The target is a proline hydroxylase from Streptomyces, possibly just one domain of it: MPPPIVRFGPTLNDYRGPGGRLQAARYWRDAEAARAAWQRAGMRPDPIAVSLARLGCAWGTAVAAATIAGRPVFGGTLREIDAGALVHYDDINREFPAGLFDQEVLAQLAFNVWVSVPKPGGASTVWRHRWEPADEQHRQAYGYRRQAVEHCQRVDLTPQLGDALLFNPANFHAAEPNTGRRIAFAFFLGLTTTGQLIAWS

The starting binder is an antibody Fv: VH: EVQLQQPGPVLVKPGPSVKISCKASGFTFTDYDIHWVKQSHGKSLEWIGLVDPYDGETYYNQQFKGKATLTVDTSSSTAYMDLNSLTSEDSAVYYCTRTDEKTGTFDVWGTGTTVTVSS VL: QIVLTQSPALMAASPGEKVTITCSVSSSVYSFDFHWYQQKSETSPKPWIYGASNLASGVPVRFSGSGSGTSYSLTISSMEAEDAATYYCQQSYSLPLTFGGGTKLEIK

In silico complex, binder last:
């Protein structure tokens, strides 16, 4: 039975079309639907808003939304990852090489907070390895087989309820499968050329 | 079932224009760009351009600017390609197509419309 | 625009032979935006290998793809009669989208 609140909030990568073109009609429709559903859920406090406020406080200025032609993107998605995630990396400039946001992103971080944790399983792993051309021999769908990282230093992080993880997504990373429910809300942060942090998901 | 339906073969004289339809069914028409591809006999596939059915915005291969005009009618879930100033070089099979969202490949192709421009 | 150059344009192989088709790309592309299509006579092209190395649904495991940046290949480990077709490479990294010139593969 799919829980209706657990899987909402679009991620821009899921709407990437040929030529690095955002499939905007689908994206904005789904973003508006997700925002409406979030409002109907009535969460108090809003965990995305709390996280952004805390990050802005730590940074020294508020975290802004990434914008496309002045329109703020959806910032923060709930994802249930029970079957795990392949070894992969994230890079908004790789995904959209002609540019996407009104802001220019110099550096990217991934932010996750666990809101449901499995018992056992569901660890997050970050490897000390960044993509290089030789890794393509290990390509598997959107990601890579474990051979790409099998001899690399790694950190394994067991999910704990309410814990946050902040890491560089250019490092290869993965999520372990589990038999329970592994739910996190997640978004990316970008350091812009003006020194402001922006968020997107 | 996801489908793109095109008309059958068209025989035309040099000079006028032809309008080729591409009727979509089985998916939300406004969610996906519709692409057009030309295949001349004995030649490779050439990407003509795309139209976004949501707002009608178009992007053309420079080689086809002025030759092809891409439009949509969202009320009938139909994309159109208008080829003008026909010459024998326009004789080809023309496909409309849509990408698979997971793979990024053209996995749904129209039935193809053979245009023959007679001498 | 990004130009894809396939080699060879035409080849024939006997059953059981290993076949390799190459595609050179004029500027580097992300490998997940590089694809191969198979086309048999009087049909539309079909996705065959996506993201450089992933087999499309229903594609026999004797097919494989590899490459990154500017150099990609499609390999058939052991040629079968049904593999006779034209194969096209294609990039979806930037507009305009472009295809290779095709490699017509015939059975001897």
């Amino acid at each position: 039975m799919p829980p209706p609140i657990v899987r909402f909030g679009p991620t821009l990568n899921d709407y990437r079309g040929p030529g690095g073109r955002l499939q905007a009609a689908r994206y904005w429709r789904d973003a508006e639907a997700a925002r409406a559903a979030w409002q109907r859920a009535g969460m108090r406090p809003d965990p995305i808003a709390v996280s952004l406020a805390r990050l802005g406080c730590a940074w020294g200025t508020a975290v802004a939304a990434a914008t496309i032609a002045g329109r703020p993107v959806f910032g923060g998605t709930l994802r249930e990852i029970d079957a795990g995630a392949l070894v992969h990396y994230d890079d908004i400039n790789r995904e959209f090489p002609a540019g996407l946001f009104d802001q220019e992103v110099l550096a990217q971080l991934a932010f996750n907070v666990w809101v449901s944790v499995p018992k056992p399983g569901g660890a997050s792993t970050v490897w000390r390895h960044r993509w290089e051309p030789a890794d393509e021999q290990h390509r598997q769908a959107y990601g890579y087989r474990r051979q790409a990282v099998e001899h690399c230093q790694r950190v394994d992080l067991t999910p704990q309820l309410g814990d946050a993880l902040l890491f560089n997504p250019a490092n290869f990373h993965a999520a372990e499968p589990n038999t329970g429910r592994r739910i996190a809300f997640a978004f990316f942060l970008g350091l812009t050329t003006t020194g402001q942090l922006i968020a997107w998901s | 079932e996801v489908q793109l339906q095109q008309p059958g073969p068209v025989l035309v004289k040099p000079g006028p224009s032809v309008k080729i339809s591409c009727k979509a069914s089985g998916f939300t028409f406004t969610d996906y760009d519709i692409h057009w591809v030309k295949q001349s006999h004995g030649k490779s596939l050439e990407w003509i351009g795309l139209v976004d059915p949501y707002d009608g915005e178009t992007y053309y291969n420079q080689q086809f600017k002025g030759k092809a005009t891409l439009t949509v009618d969202t009320s009938s879930s139909t994309a159109y390609m208008d080829l003008n100033s026909l010459t024998s070089e326009d004789s080809a099979v023309y496909y409309c197509t849509r990408t698979d969202e997971k793979t990024g490949t053209f996995d749904v192709w129209g039935t193809g419309t053979t245009v023959t421009v007679s001498s | 625009q990004i130009v894809l150059t396939q080699s060879p344009a035409l080849m024939a192989a006997s059953p059981g032979e290993k076949v390799t088709i190459t595609c050179s790309v004029s500027s580097s592309v992300y490998s997940f935006d590089f694809h191969w299509y198979q086309q048999k006579s009087e049909t539309s092209p079909k996705p065959w290998i996506y993201g450089a190395s992933n087999l499309a649904s229903g594609v026999p495991v004797r097919f494989s793809g590899s490459g990154s940046g500017t150099s990609y290949s499609l390999t058939i480990s052991s040629m079968e009669a049904e593999d006779a077709a034209t194969y096209y490479c294609q990039q979806s990294y930037s507009l305009p989208l472009t295809f290779g010139g095709g490699t017509k593969l015939e059975i001897k």

The site centres on a loop from Arg16 to Gln23 and the adjoining helix bearing Ala25, Arg26 and Arg29. The light chain also reaches Arg94, Pro97 and the stretch from Glu136 to Tyr142. Heavy and light chain residues carry the prefixes H: and L:, target residues carry none, and numbering is sequential along each chain. All structures and outcomes here are computed predictions, with no experimental measurement behind them.

The first step, H:p.Tyr54Phe + L:p.Ser92Val, is predicted to be helpful and becomes the baseline. In CDR-H2, H:Tyr54 rests on Ala25, while phenylalanine also lies against Arg26 and Arg29, whose aliphatic stems can suit a plain aromatic ring. In CDR-L3, valine gives up the serine's contact with Pro18 but keeps the main-chain hydrogen bond to Gly19. This step cannot apportion the credit.

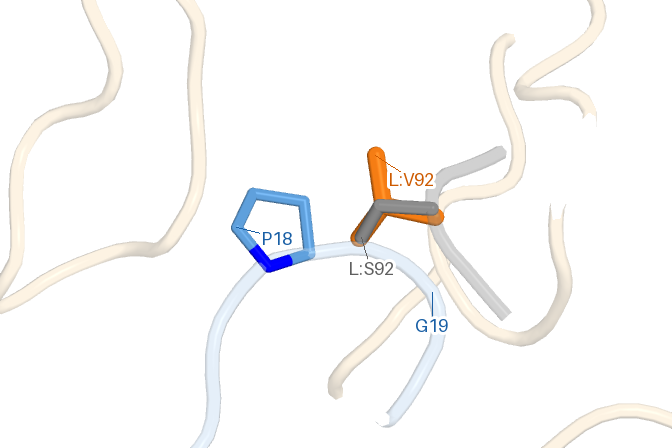
L:p.Ser92Val beside Pro18 and Gly19, with the old side chain gray, the new one orange and target residues blue. In every panel, a dashed line is a polar contact in that particular model; the text goes by what most predictions agree on, which may be fewer bonds.

H:p.Asp52Trp, in CDR-H2, is predicted to be very harmful. The aspartate forms a salt bridge with Arg26, whereas tryptophan leans on Gln23, and L:Phe32 loses Tyr142. A bulky neutral ring seems a poor exchange for a carboxylate among arginines.

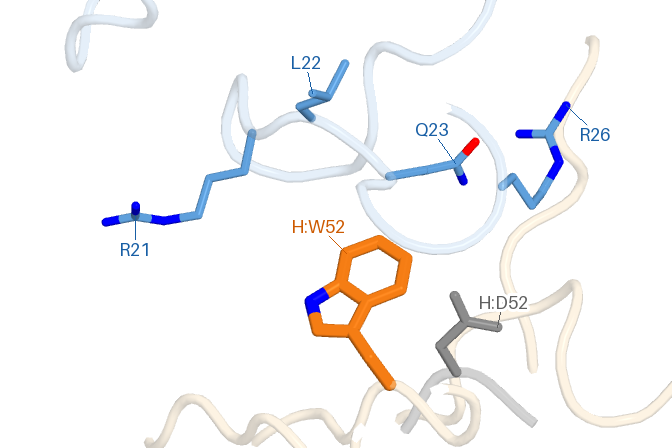
H:p.Asp52Trp with Arg21, Leu22, Gln23 and Arg26.

With H:p.Asp52Trp + H:p.Asp55Arg, both in CDR-H2, the prediction is harmful, though less so than for tryptophan alone. The Arg26 bridge goes and the pose shifts, leaving the tryptophan only grazing the target. H:Arg55 leaves the aspartate's place on Ala25 for Ala69 and a salt bridge with Asp102. That new pair may compensate in part, but H:His35 loses Pro18, and the baseline stands.

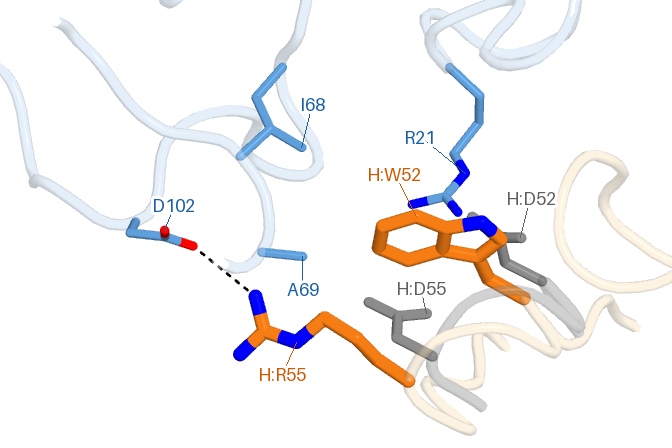
H:p.Asp52Trp + H:p.Asp55Arg with Arg21, Ile68, Ala69 and Asp102, the old binder laid onto the new pose.

Also in CDR-H2, H:p.Leu50Asn + H:p.Glu57Asp is predicted to be very harmful. Leucine lies against Arg21, which asparagine scarcely reaches. H:Asp57 gains a salt bridge to Arg21 where the glutamate had no stable partner, but H:Asp33 loses its own. The charge pair has merely moved, apparently at the cost of nonpolar support for the arginine.

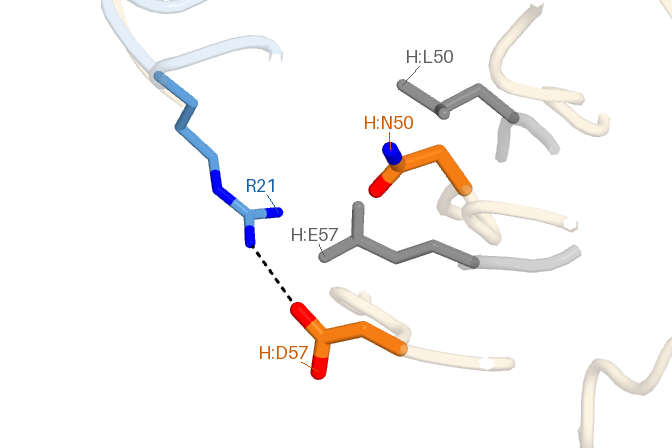
H:p.Leu50Asn + H:p.Glu57Asp around Arg21.

In CDR-L1, L:p.Tyr30Glu + L:p.Ser31Asn is predicted to do great harm. The tyrosine lies against Arg94 and Arg139 and hydrogen-bonds to the latter, while the serine bonds to both Glu136 and Arg139. Glutamate keeps only Arg94 and asparagine only Glu136. Releasing Arg139 is the likely cost, and a nearby negative charge does not make up for it.

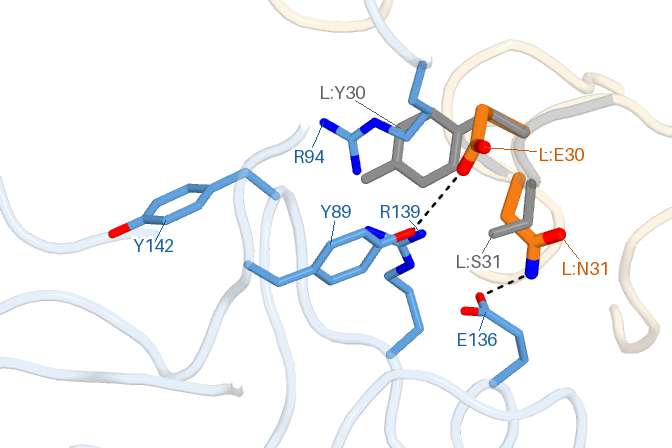
L:p.Tyr30Glu + L:p.Ser31Asn with Tyr89, Arg94, Glu136, Arg139 and Tyr142.

The CDR-H3 substitution H:p.Lys102Val is predicted to be harmful. Lysine only brushes Met1 and valine has no lasting contact, so direct interactions explain little. The pose shifts, however, separating H:His35 from Pro18, L:Ser31 from Arg139 and L:Phe32 from Ala141. A β-branched residue may alter the loop's shape.

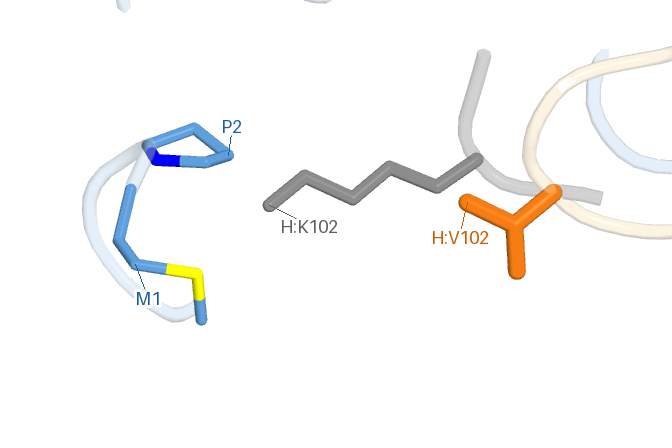
H:p.Lys102Val with Met1 and Pro2.

For H:p.Asp33Tyr + L:p.Leu95Pro, the predicted effect is very harmful. In the baseline, the CDR-H1 aspartate pairs with Arg21 and the CDR-L3 leucine covers Gly19. The variant cannot be placed reliably on the target, so its contacts are unknown. Losing the charge or constraining the backbone with proline could each be responsible.

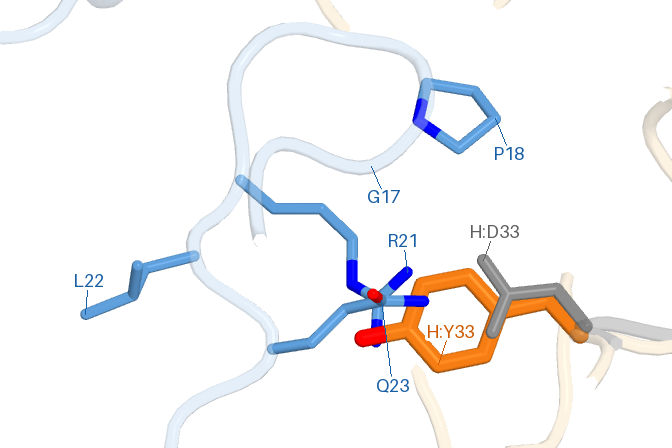
H:p.Asp33Tyr with Gly17, Pro18, Arg21, Leu22 and Gln23, the variant laid onto the earlier design's pose.

H:p.Gly104His, in CDR-H3, is predicted to be helpful and is carried forward. Glycine makes no consistent contact, but histidine hydrogen-bonds to the backbone of Arg16 and sits against Gly17 and Pro18. The main chain of L:Tyr93 also gains a bond to Arg16. A flat, polar ring seems well matched to this glycine-rich loop, where the backbone is accessible.

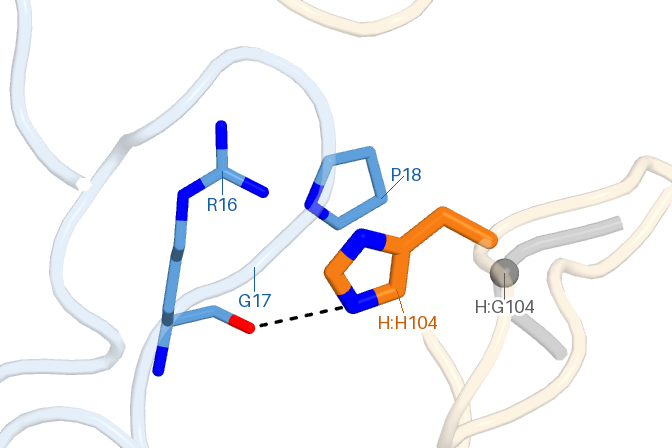
H:p.Gly104His with Arg16, Gly17 and Pro18.

L:p.Asp33Gln, in CDR-L1, is predicted to be very harmful. The aspartate's salt bridge with Arg16 gives way to a glancing contact, and the neighbouring L:Ser31 and L:Phe32 lose Arg139 and Tyr142, respectively. Glutamine is longer and uncharged, and the damage suggests that the bridge helps seat the whole CDR.

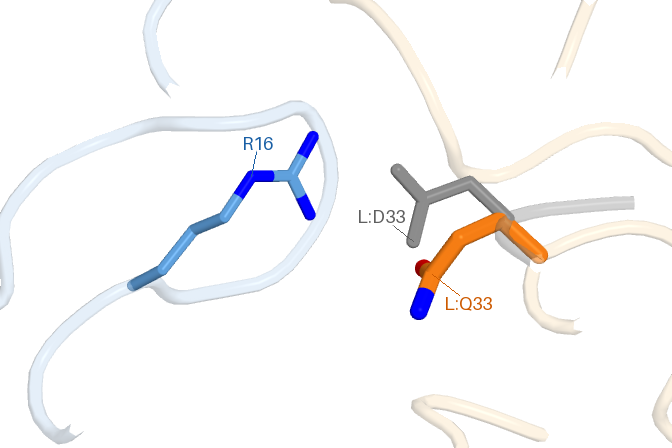
L:p.Asp33Gln beside Arg16.

The prediction for L:p.Ser53Gly, in CDR-L2, is harmless, with no real change, and the baseline keeps its serine. That side chain only skims Arg139, and glycine makes no persistent contact, so there is probably little to lose.

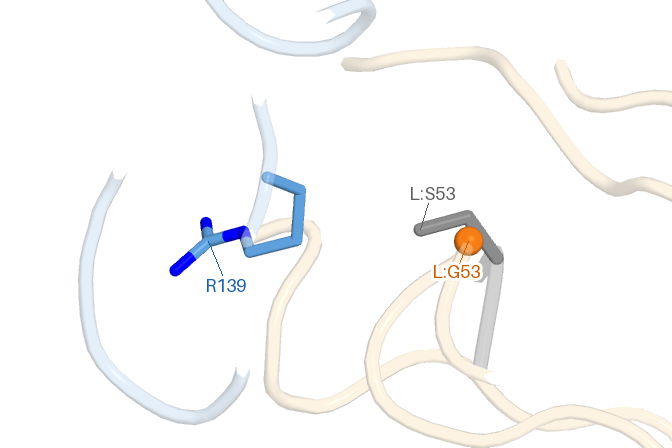
L:p.Ser53Gly near Arg139.

Back in CDR-L1, L:p.Tyr30Ile is predicted to be harmful. Isoleucine still meets Arg94 but loses the tyrosine's packing and hydrogen bond with Arg139. L:Ser31 lets go of Arg139 too, and L:Phe32 comes away from Ala141 and Tyr142. Taken with the earlier glutamate, this suggests that neither bulk nor charge alone replaces the phenol ring.

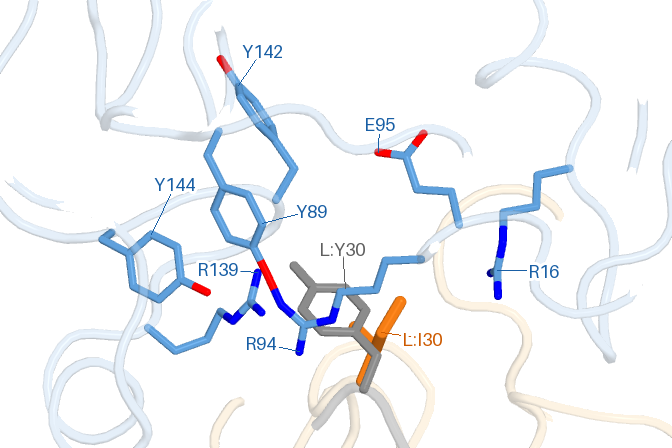
L:p.Tyr30Ile with Arg16, Tyr89, Arg94, Glu95, Arg139, Tyr142 and Tyr144.

The CDR-H2 pair H:p.Phe54Tyr + H:p.Asp55Phe is predicted to be very harmful. H:Tyr54 retains Ala25 but not Arg26 or Arg29, and H:Phe55 meets Ala24 where the aspartate met Ala25. The pose shifts, and Arg26 loses both its salt bridge to H:Asp52 and its hydrogen bond to the H:Thr30 backbone. Adjacent rings may crowd the helix, though this step cannot separate their effects.

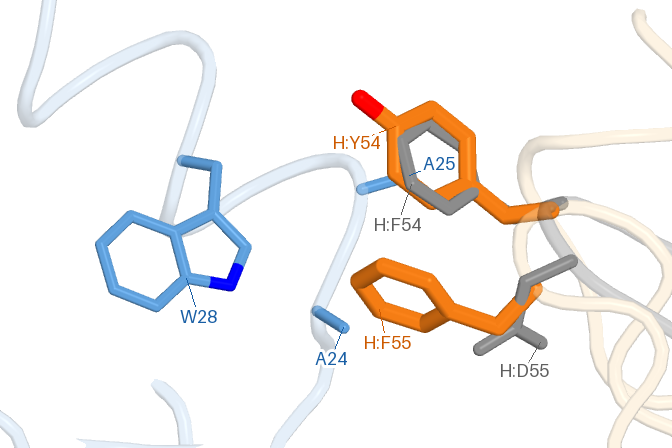
H:p.Phe54Tyr + H:p.Asp55Phe with Ala24, Ala25 and Trp28, the old binder laid onto the new pose.

H:p.Asp33Glu + L:p.Ser94Leu is predicted to be helpful, and both substitutions enter the baseline. In CDR-H1, the longer glutamate keeps the Arg21 salt bridge and adds a hydrogen bond to Gln23. In CDR-L3, a serine that hardly reaches Gly19 becomes a leucine nestled against nonpolar Pro97 and Ala98. The L:Tyr93 backbone switches its bond from Arg16 to Gly20, and H:Asp52 gives up a bridge to Arg21. Either substitution could account for the gain.

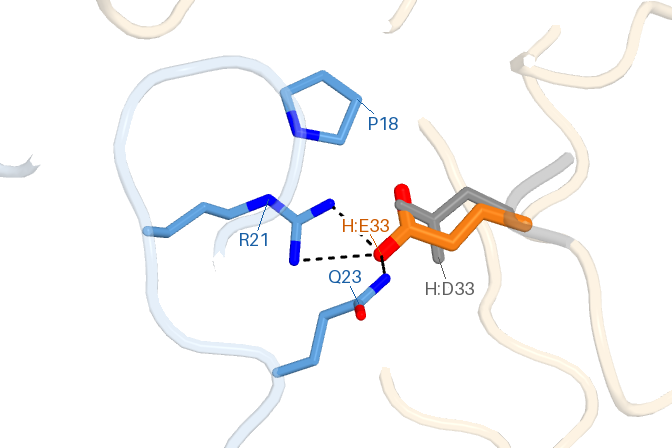
H:p.Asp33Glu with Pro18, Arg21 and Gln23.

H:p.Asp31Ser, in CDR-H1, is predicted to be harmless but brings no benefit, and is not kept. Both side chains only graze Arg26. The aspartate pairs with Arg29 in the starting design but not in this baseline, which may be why its charge is dispensable.

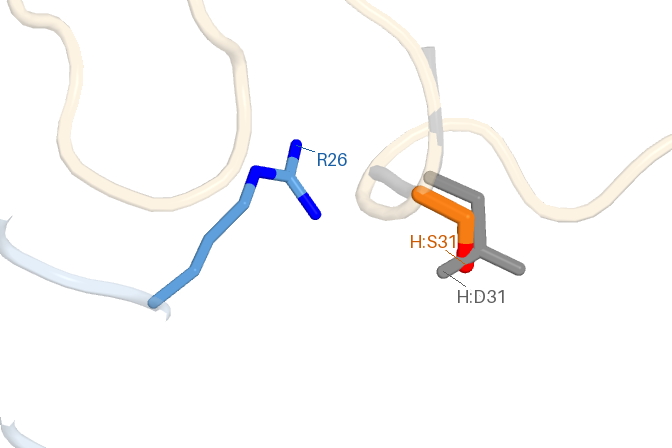
H:p.Asp31Ser beside Arg26.

Combining H:p.Asp55Leu + H:p.His104Leu is predicted to be harmful. In CDR-H2, H:Leu55 contacts Ala24 in place of Ala25, and Arg26 again loses H:Thr30 and H:Asp52. In CDR-H3, H:Leu104 stays against Arg16 and Gly17 but loses Pro18, and its side chain cannot make the histidine's hydrogen bond. Both changes plausibly contribute.

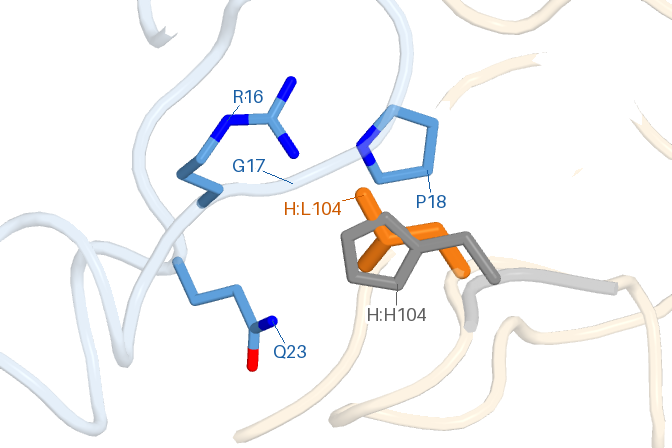
H:p.His104Leu with Arg16, Gly17, Pro18 and Gln23.

On its own, H:p.Phe54Tyr is predicted to be harmless, essentially a tie, so phenylalanine stays. Either CDR-H2 ring lies on Ala25, Arg26 and Arg29. This points to H:Phe55 as the likelier problem in the earlier pair, and hints that L:Val92 mattered in the first step, although the baselines differ.

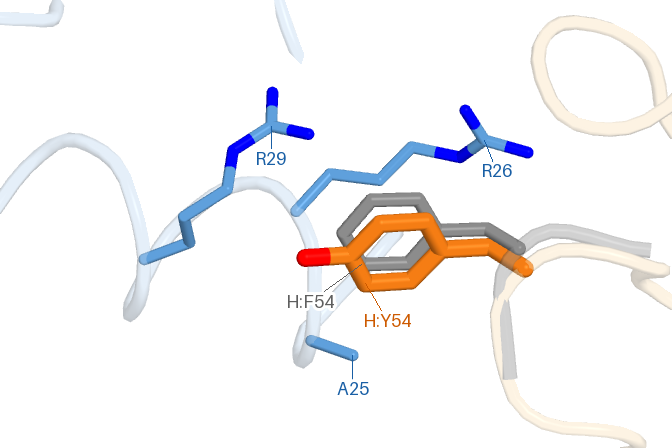
H:p.Phe54Tyr with Ala25, Arg26 and Arg29.

L:p.Phe32Trp + L:p.Leu97Phe is predicted to be harmful. In CDR-L1, tryptophan keeps Ala141 but loses Tyr142. In CDR-L3, phenylalanine adds Gly19 to the leucine's contact with Pro18, yet H:His35 loses Pro18, L:Leu95 loses Gly19 and the L:Tyr93 bond to Gly20 breaks. The larger side chains probably displace neighbours that already fit.

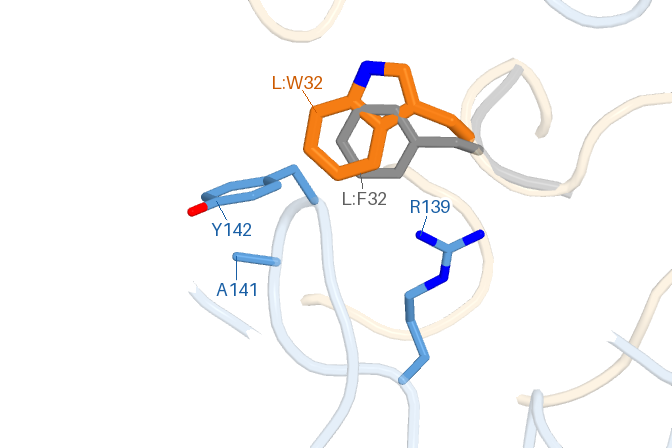
L:p.Phe32Trp with Arg139, Ala141 and Tyr142.

The best design overall carries H:p.Asp33Glu + H:p.Tyr54Phe + H:p.Gly104His + L:p.Ser92Val + L:p.Ser94Leu. It is predicted to be far better than the start, with a confidently modelled interface.

Its sequence is: VH: EVQLQQPGPVLVKPGPSVKISCKASGFTFTDYEIHWVKQSHGKSLEWIGLVDPFDGETYYNQQFKGKATLTVDTSSSTAYMDLNSLTSEDSAVYYCTRTDEKTHTFDVWGTGTTVTVSS VL: QIVLTQSPALMAASPGEKVTITCSVSSSVYSFDFHWYQQKSETSPKPWIYGASNLASGVPVRFSGSGSGTSYSLTISSMEAEDAATYYCQQVYLLPLTFGGGTKLEIK

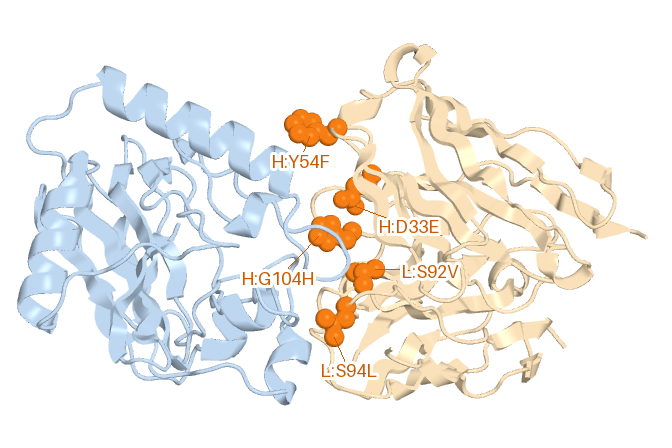
The final complex, with the target pale blue, the binder pale orange and side chains that differ from the start as orange spheres.

The predictions favor a binder that meets this target's arginines with well-placed carboxylates: L:Asp33 for Arg16, H:Glu33 for Arg21 and H:Asp52 for Arg26. Nonpolar and aromatic surfaces complete the fit, with H:Leu50 and H:Tyr59 against Arg21 and either phenylalanine or tyrosine at H:54 against the helix.

Around Pro18, they favor a close enclosure by H:His35, H:Thr99, L:Leu97 and a hydrogen-bonding histidine at H:104. CDR-L3 bonds to Gly19 and Gly20 through the main chain of L:Val92 and L:Tyr93, while L:Leu94 covers Pro97 and Ala98. CDR-L1 does best with tyrosine at L:30 by Arg94, a small hydrogen-bonding serine at L:31 between Glu136 and Arg139, and phenylalanine at L:32 on Ala141 and Tyr142.

The peripheral H:31 and L:53 tolerate the smaller residues tried, though H:Lys102 shows that a residue with little contact can still matter. The predictions argue against removing the paired carboxylates, enlarging side chains that already fit around the target loop, or putting hydrophobic bulk at H:55, although several of these warnings rest on combined substitutions.